User: The target is a two-component system response regulator.

Target sequence: MTDRLSIVVVEPDRDRAELIAASLDHAGDYNIHIVAESSRVARTIAEYNPDVVLIDVASPSRDALEELALASGPMDRPVAMFVDQSDDGLTKAAIEAGLSAYVVNGLRADRLKPVLDAAITRFHMFQSMRKELEATKKALEERKLIDRAKGILMKARGLDEDAAYALLRKTAMDQGRKVVDVAQALVTTAGLLS

Starting binder: GDDETLKIIKAFLKEFQKEAKEMKKEVIEEGNEEDMEEKHKEALEFLDAFLDMADEIFDKFDNQPGGITEEELKEIMKRFLNR

Modelled complex:
């Protein structure tokens, strides 16, 4: 029960939707939910919280592409979009929307599984890289903040660096706060007094 | 996959590369006097590995006949993630 991927398929044409669902059922064990109307995409995403969104749209306007992508939550799961034709403007919109796959020349049943698998793998690899980069950035910013707070204490209290850090840690412990939060408060207060 | 999907991938990697370069520049320029803490050194090692990965990917995008394949991209990124 726990390993069935939940897929929302956005497809306005009933006959194509049935073909897509049949192809996916043949390709694997999935929970498939069809959405025919673009206005219902956001509600369906909120209701089902799918693992993947597949969008089949023949000739979207740039605004329609952006709205469909946004409603699908591409930061939370892989979103793959199939279009019949594209241009530089639509490609730019797909890039800005954060799609995990953007396939031109229409949706083909024999390409659904490969595109699905590639989009999932790609999304998770990029999410892992983003998380690491963001964690590294946060660590560096927190270090800068603590270093600034230590500097303030060293100057104001005549402490060496180790003693200043020990004071920050003790203050945080006494207040039930993180060291970085105490450092932020000190830096903010000192900035007001400068 | 399709040429259009690879354009999306390239754009994402360019934004990550830009961010990593800016972070590395800040780390170097902020002039850790003499004492780099372990986390600071770990950050530089990560950023260097990330930028090496990005350079390899862009070299294949730009200089390899036919560009990079999906399999090559996956292999390079997996190597980085498993470093």
């Amino acid at each position: 029960m726990t390993d069935r991927l939940s897929i929302v398929v956005v497809e306005p044409d009933r006959d194509r939707a049935e073909l897509i669902a049949a192809s996916l059922d043949h390709a694997g064990d999935y929970n498939i939910h069809i959405v025919a109307e673009s206005s219902r995409v956001a509600r369906t995403i909120a209701e089902y919280n799918p693992d993947v969104v597949l969008i089949d749209v023949a000739s979207p306007s740039r605004d329609a592409l952006e709205e469909l992508a946004l409603a699908s939550g591409p930061m939370d799961r892989p979103v793959a979009m199939f279009v019949d034709q594209s241009d530089d403007g639509l490609t730019k919109a797909a890039i800005e929307a954060g799609l995990s796959a953007y396939v031109v020349n229409g949706l083909r049943a024999d390409r659904l599984k490969p595109v699905l698998d590639a989009a999932i793998t790609r999304f998770h690899m990029f999410q892992s890289m983003r998380k690491e980069l963001e964690a590294t950035k946060k660590a560096l910013e927190e270090r800068k903040l603590i270093d600034r707070a230590k500097g303030i204490l060293m100057k104001a209290r005549g402490l060496d660096e180790d003693a200043a850090y020990a004071l920050l840690r003790k203050t945080a412990m006494d207040q039930g706060r993180k060291v970085v939060d105490v450092a932020q408060a000190l830096v903010t207060t000192a900035g007001l007094l400068s | 996959g399709d040429d259009e999907t690879l354009k999306i991938i390239k754009a994402f990697l360019k934004e990550f590369q830009k961010e990593a370069k800016e972070m590395k520049k800040e780390v170097i320029e902020e002039g850790n006097e003499e004492d780099m803490e372990e986390k600071h050194k770990e950050a530089l090692e990560f950023l260097d590995a990330f930028l090496d990965m990005a350079d390899e990917i862009f070299d294949k995008f730009d200089n390899q006949p036919g560009g990079i394949t999906e399999e090559e991209l996956k292999e390079i990124m997996k190597r980085f993630l498993n470093r």

Reply: All structures and outcomes here are a model's predictions, plausible but not checked by experiment.

User: The first trial puts valine in place of the binder's Met23, which touches target Leu133, Thr136 and Lys137 from helix 1. What happens?

Reply: It scores above the starting design and becomes the reference, the design that new mutations build on and are compared with. Valine keeps only the Lys137 contact, and binder Glu19 now also lies against that lysine. The shorter side chain may let the helix settle differently.

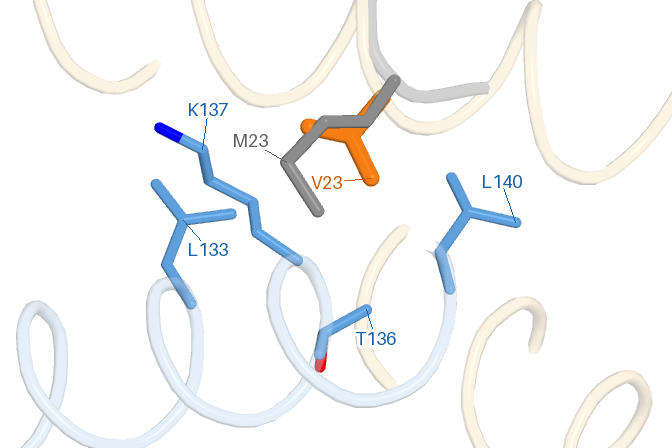
Valine (orange) in place of Met23 (gray), with target Leu133, Thr136, Lys137 and Leu140 in blue. In every panel, a dashed line is a polar contact in that particular model; the text follows the consensus of the predictions, so the two can differ.

User: What about glycine in place of Phe16, which rests on target Met129 and Arg130 from helix 1?

Reply: That scores far below the reference. Glycine makes no lasting contact, and binder Leu13 loses target Phe126. Removing the ring probably leaves a hydrophobic gap, and glycine may also loosen the helix.

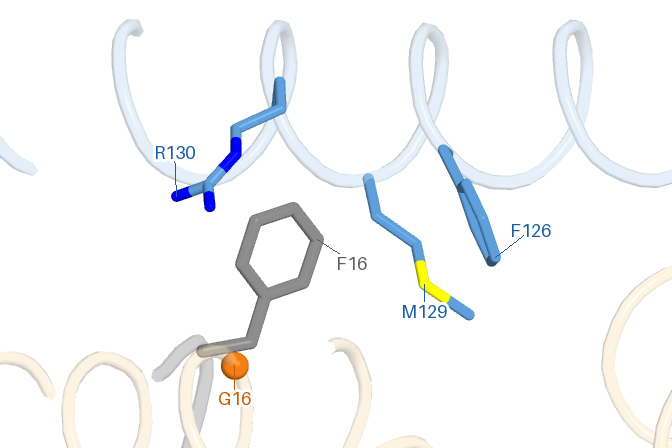
Glycine in place of Phe16, with target Phe126, Met129 and Arg130.

User: And methionine in place of that same Phe16?

Reply: It scores above the reference and is carried forward. Methionine keeps both contacts, and binder Leu81 now reaches target Met129. A flexible hydrophobic chain may fill this space more comfortably than a rigid ring.

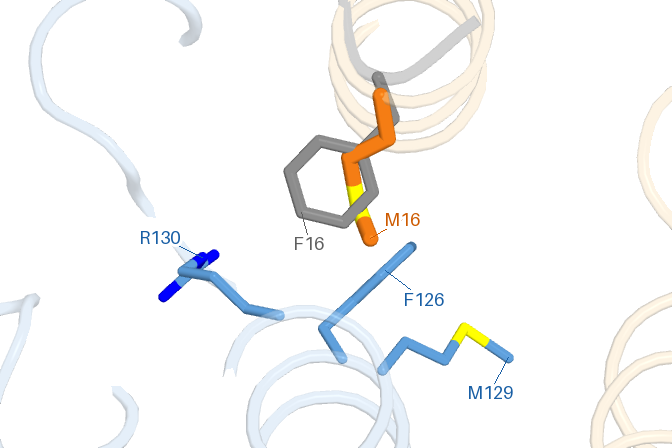
Methionine in place of Phe16, with target Phe126, Met129 and Arg130.

User: How does isoleucine fare in place of Ala11, which meets target Ile95 from helix 1?

Reply: It scores below the reference. Isoleucine still touches Ile95, but binder Lys7 and Ile8 lose target Thr91 and Leu99, respectively. The extra bulk may nudge the helix away.

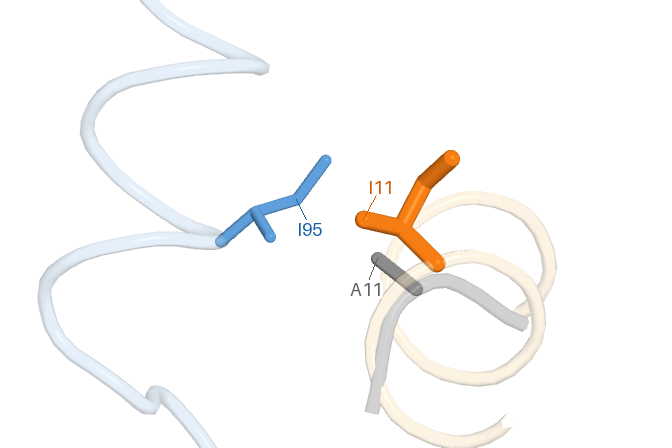
Isoleucine in place of Ala11, with target Ile95.

User: Binder Gly1, at the N-terminus, just grazes target Val104. What does serine do in its place?

Reply: The design scores level with the reference, so glycine stays. Serine only brushes target Val103, Val104 and Asn105, probably too lightly to matter.

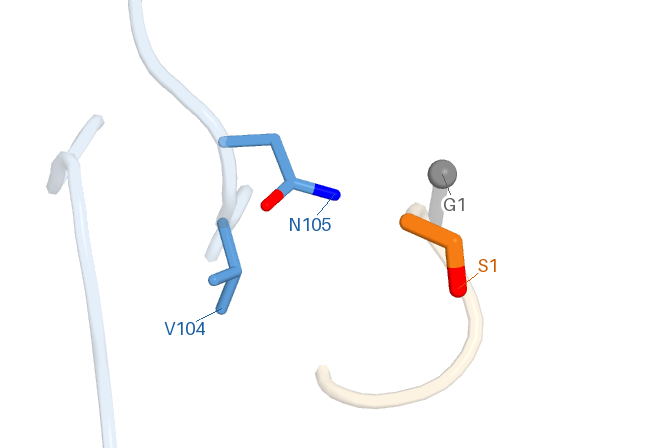
Serine in place of Gly1, with target Val104 and Asn105.

User: What about tryptophan in place of Glu37, on helix 2, which forms a salt bridge with target Arg143?

Reply: It scores about the same and is not kept. The ring lies against Arg143 and the salt bridge is gone, suggesting that the charge pair is dispensable or that the ring compensates.

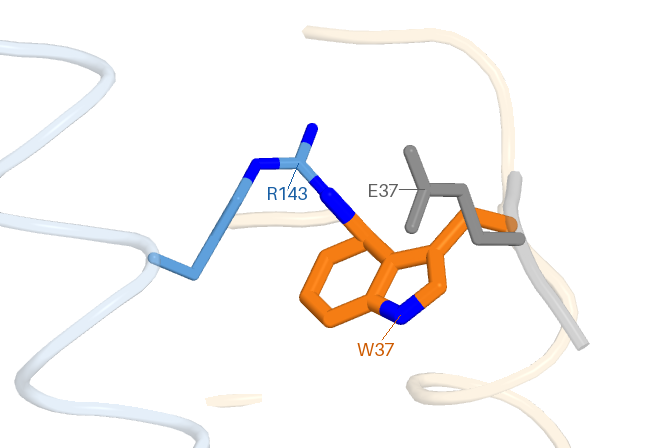
Tryptophan in place of Glu37, with target Arg143.

User: Binder Ile8, on helix 1, nestles among target Ala94, Ile95, Leu99 and Tyr102. What happens with tyrosine in its place?

Reply: This mutation scores far below the reference. Tyrosine keeps Ala94 and Ile95 and hydrogen-bonds to the Leu99 backbone, but loses the close packing against Leu99 and Tyr102. The large, polar-tipped ring probably fits this hydrophobic pocket poorly, and a new hydrogen bond does not make up for it.

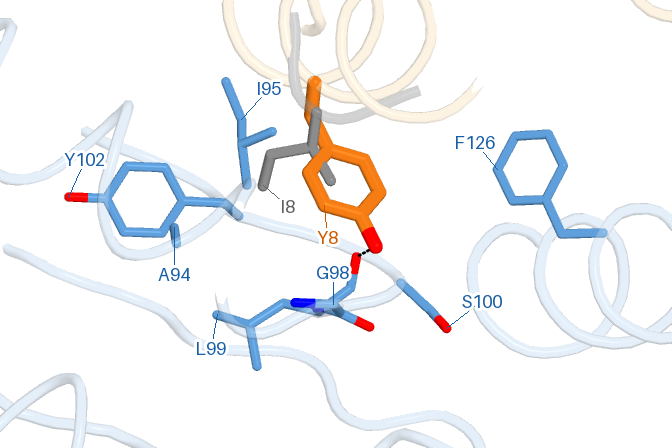
Tyrosine in place of Ile8, with target residues including Ala94, Ile95, Leu99 and Tyr102.

User: And isoleucine in place of Gly1, the terminal residue near target Val104?

Reply: It scores on a par with the reference, which stays unchanged. Isoleucine finds no stable partner. A few contacts shift elsewhere, but the terminus itself seems to contribute little.

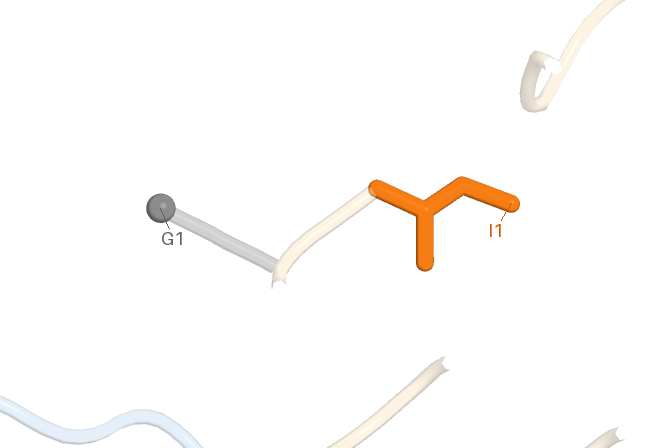
Isoleucine in place of Gly1, with the old binder overlaid on the new pose and no target residue near enough to show.

User: What about methionine in place of Lys78, which leans on target Met125 from helix 3?

Reply: The two designs score alike, and lysine stays. Methionine touches Met125 too, so the contact likely needs only a nonpolar stretch of side chain, which both supply.

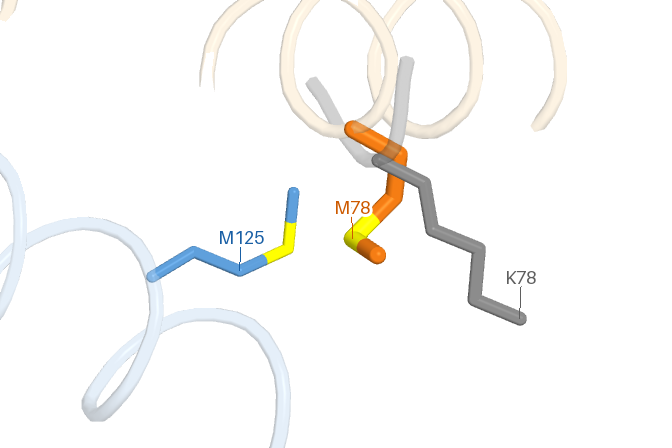
Methionine in place of Lys78, with target Met125.

User: Also on helix 3, binder Phe80 contacts target Met129. How does isoleucine do in its place?

Reply: It scores far below the reference. Isoleucine hardly reaches Met129. The shorter, branched side chain probably leaves a hole in the hydrophobic cluster around that methionine.

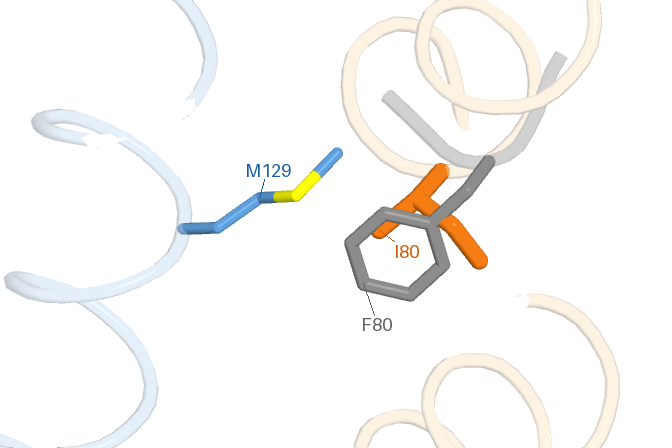
Isoleucine in place of Phe80, with target Met129.

User: Binder Thr5, on helix 1, touches target Ala101 and hydrogen-bonds to the backbone of target Tyr102 through both its side chain and its backbone. What about isoleucine in its place?

Reply: The result scores far below the reference. Both hydrogen bonds disappear, isoleucine meets target Arg122 instead, and binder Ile8 loses target Ala94 and Leu99. Threonine's hydroxyl, which isoleucine lacks, probably holds this end of the helix in position.

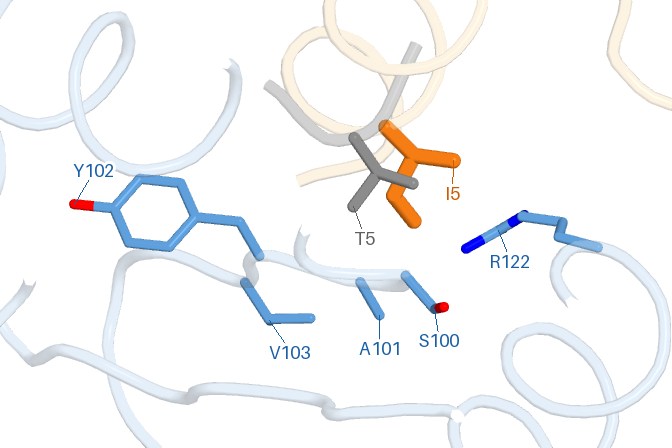
Isoleucine in place of Thr5, with target residues including Ala101, Tyr102 and Arg122.

User: What does tyrosine do in place of Lys7, which lies against target Thr91 from helix 1?

Reply: It scores below the reference. Tyrosine gives up Thr91 and only skims target Ile95. The stiff ring may be unable to follow the surface as lysine does.

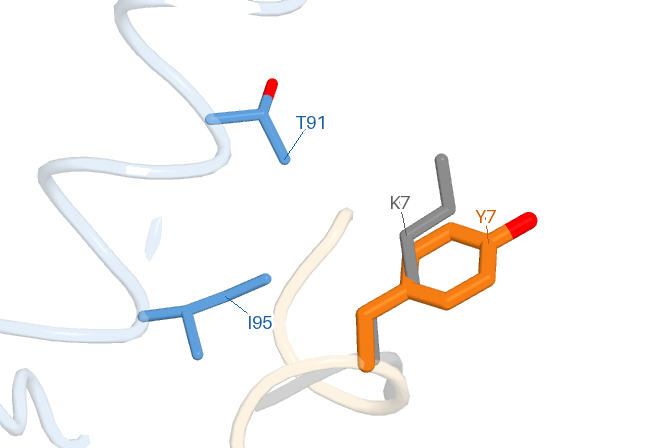
Tyrosine in place of Lys7, with target Thr91 and Ile95.

User: And asparagine in place of Asp35, a loop residue in faint contact with target Arg143?

Reply: That scores about even with the reference and is left out. Asparagine has no consistent target contact, so the charge here seems to matter little in this design.

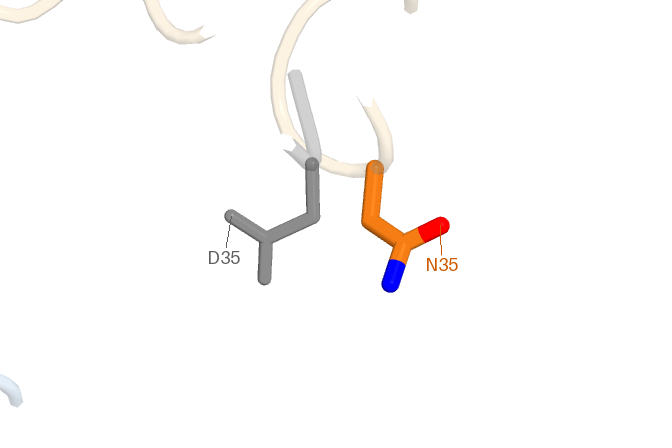
Asparagine in place of Asp35, with no target residue near enough to show.

User: Binder Phe12, on helix 1, sits against target Gly98 and Phe126. What happens with arginine in its place?

Reply: It scores above the reference and replaces it. Arginine keeps Phe126, plausibly through its long stem or flat charged tip, but loses Gly98. Binder Met16 also gains Phe126. Farther away, binder Gly31 makes a backbone hydrogen bond to target Arg143, and binder Glu33 a salt bridge with target Lys150. These shifts may help, though arginine's own contacts do not explain the gain.

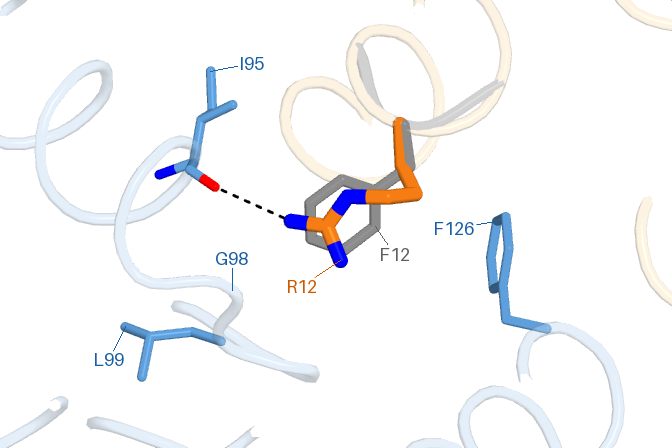
Arginine in place of Phe12, with target Ile95, Gly98, Leu99 and Phe126.

User: In this reference, binder Thr5 still touches target Ala101 and bonds to target Tyr102. How does isoleucine fare in its place here?

Reply: It scores below the reference. Isoleucine again trades those contacts for target Arg122, and binder Ile8 again loses part of its pocket. Seeing this in two backgrounds supports an anchoring role for threonine.

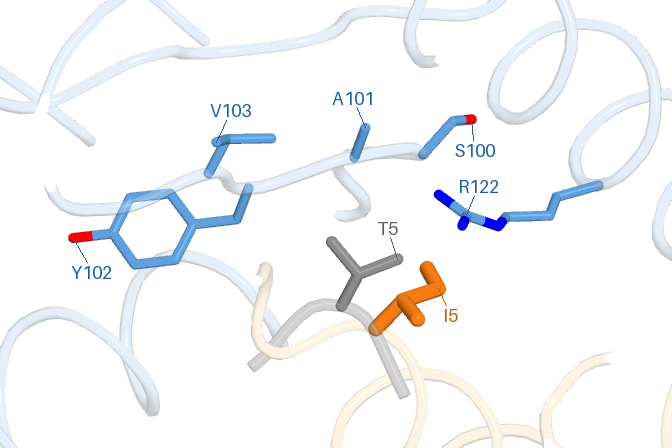
Isoleucine in place of Thr5, with target Ser100, Ala101, Tyr102, Val103 and Arg122.

User: What about tryptophan in place of Val27, which touches target Leu140 from helix 1?

Reply: It scores level with the reference, so valine stays. Tryptophan spreads over target Ala139, Leu140 and Arg143 and hydrogen-bonds to the backbone of target Thr136. Why the added contacts bring no benefit is unclear.

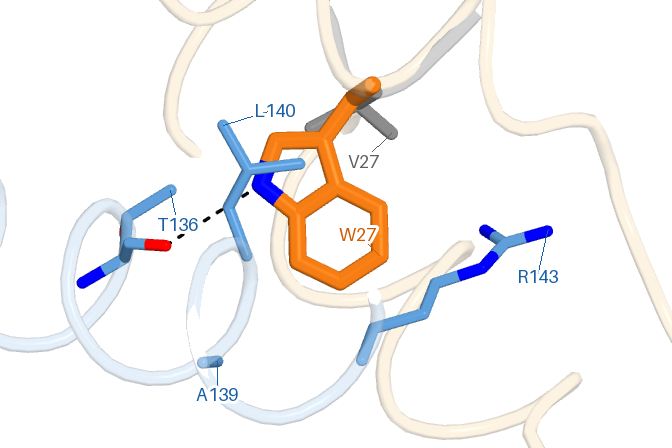
Tryptophan in place of Val27, with target Thr136, Ala139, Leu140 and Arg143.

User: And lysine in place of His40, on helix 2, which now only grazes target Arg143?

Reply: It scores much the same and is not adopted. Lysine finds no regular partner, and binder Gly31 loses its hydrogen bond to Arg143, suggesting that this bond counts for little.

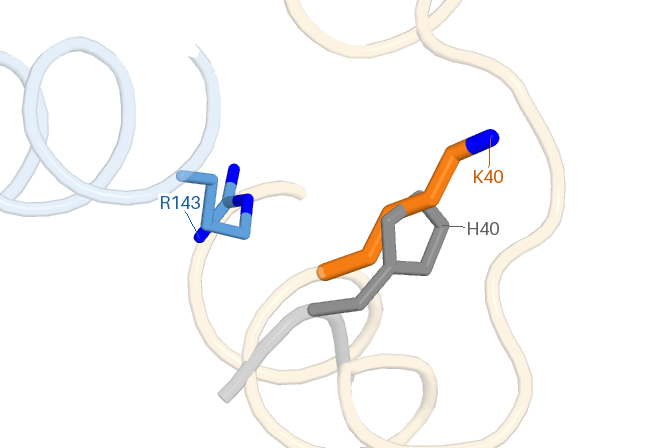
Lysine in place of His40, with target Arg143.

User: How does phenylalanine do in place of Lys7, the helix 1 residue against target Thr91?

Reply: It scores below the reference. Like tyrosine, it merely brushes target Ile95. Binder Glu4 also loses its hydrogen bond to Thr91, and binder Thr5 its backbone-to-backbone bond with target Tyr102. Since both aromatics fall short, tyrosine's hydroxyl is unlikely to be the cause; losing the flexible lysine fits both results.

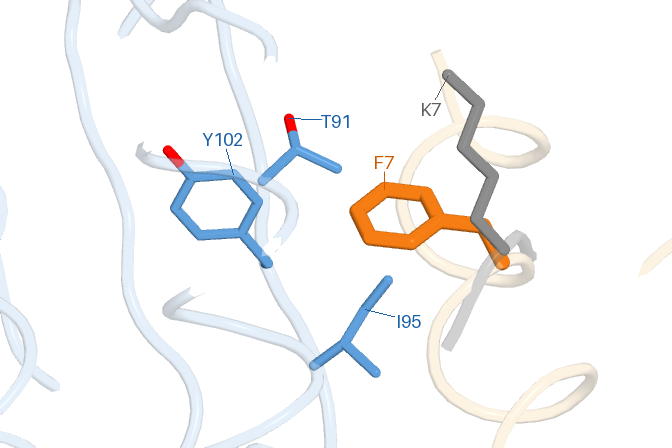
Phenylalanine in place of Lys7, with target Thr91, Ile95 and Tyr102.

User: Which design is best overall?

Reply: The one with valine in place of Met23, methionine in place of Phe16 and arginine in place of Phe12. It scores far above the start, and its interface is predicted with confidence.

Final binder: GDDETLKIIKARLKEMQKEAKEVKKEVIEEGNEEDMEEKHKEALEFLDAFLDMADEIFDKFDNQPGGITEEELKEIMKRFLNR

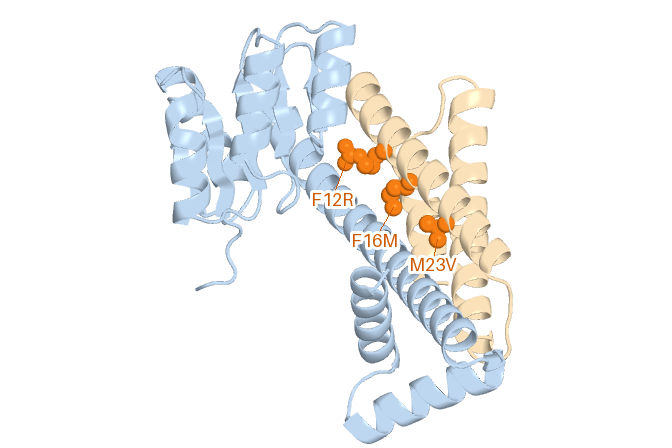
The final complex, with the target pale blue, the binder pale orange and the changed side chains as orange spheres.

User: What does this target want from a binder?

Reply: The predictions favor a close fit early in the binder's helix 1: threonine at 5 to bond with the target's Tyr102 backbone, lysine at 7 against target Thr91, isoleucine at 8 in the hydrophobic pocket, and a small alanine at 11 beside target Ile95.

Around target Phe126 and Met129, they favor long, flexible side chains at binder positions 12 and 16, arginine and methionine respectively, while keeping the ring of binder Phe80. Compact valine is preferred to methionine at 23, facing target Lys137.

They argue against extra bulk at binder positions 8 and 11, aromatics at 7, losing the hydroxyl at 5, glycine at 16 and a shorter side chain at 80. Positions 1, 27, 35, 37, 40 and 78 tolerate the mutations tried, with no predicted gain even where contacts are added.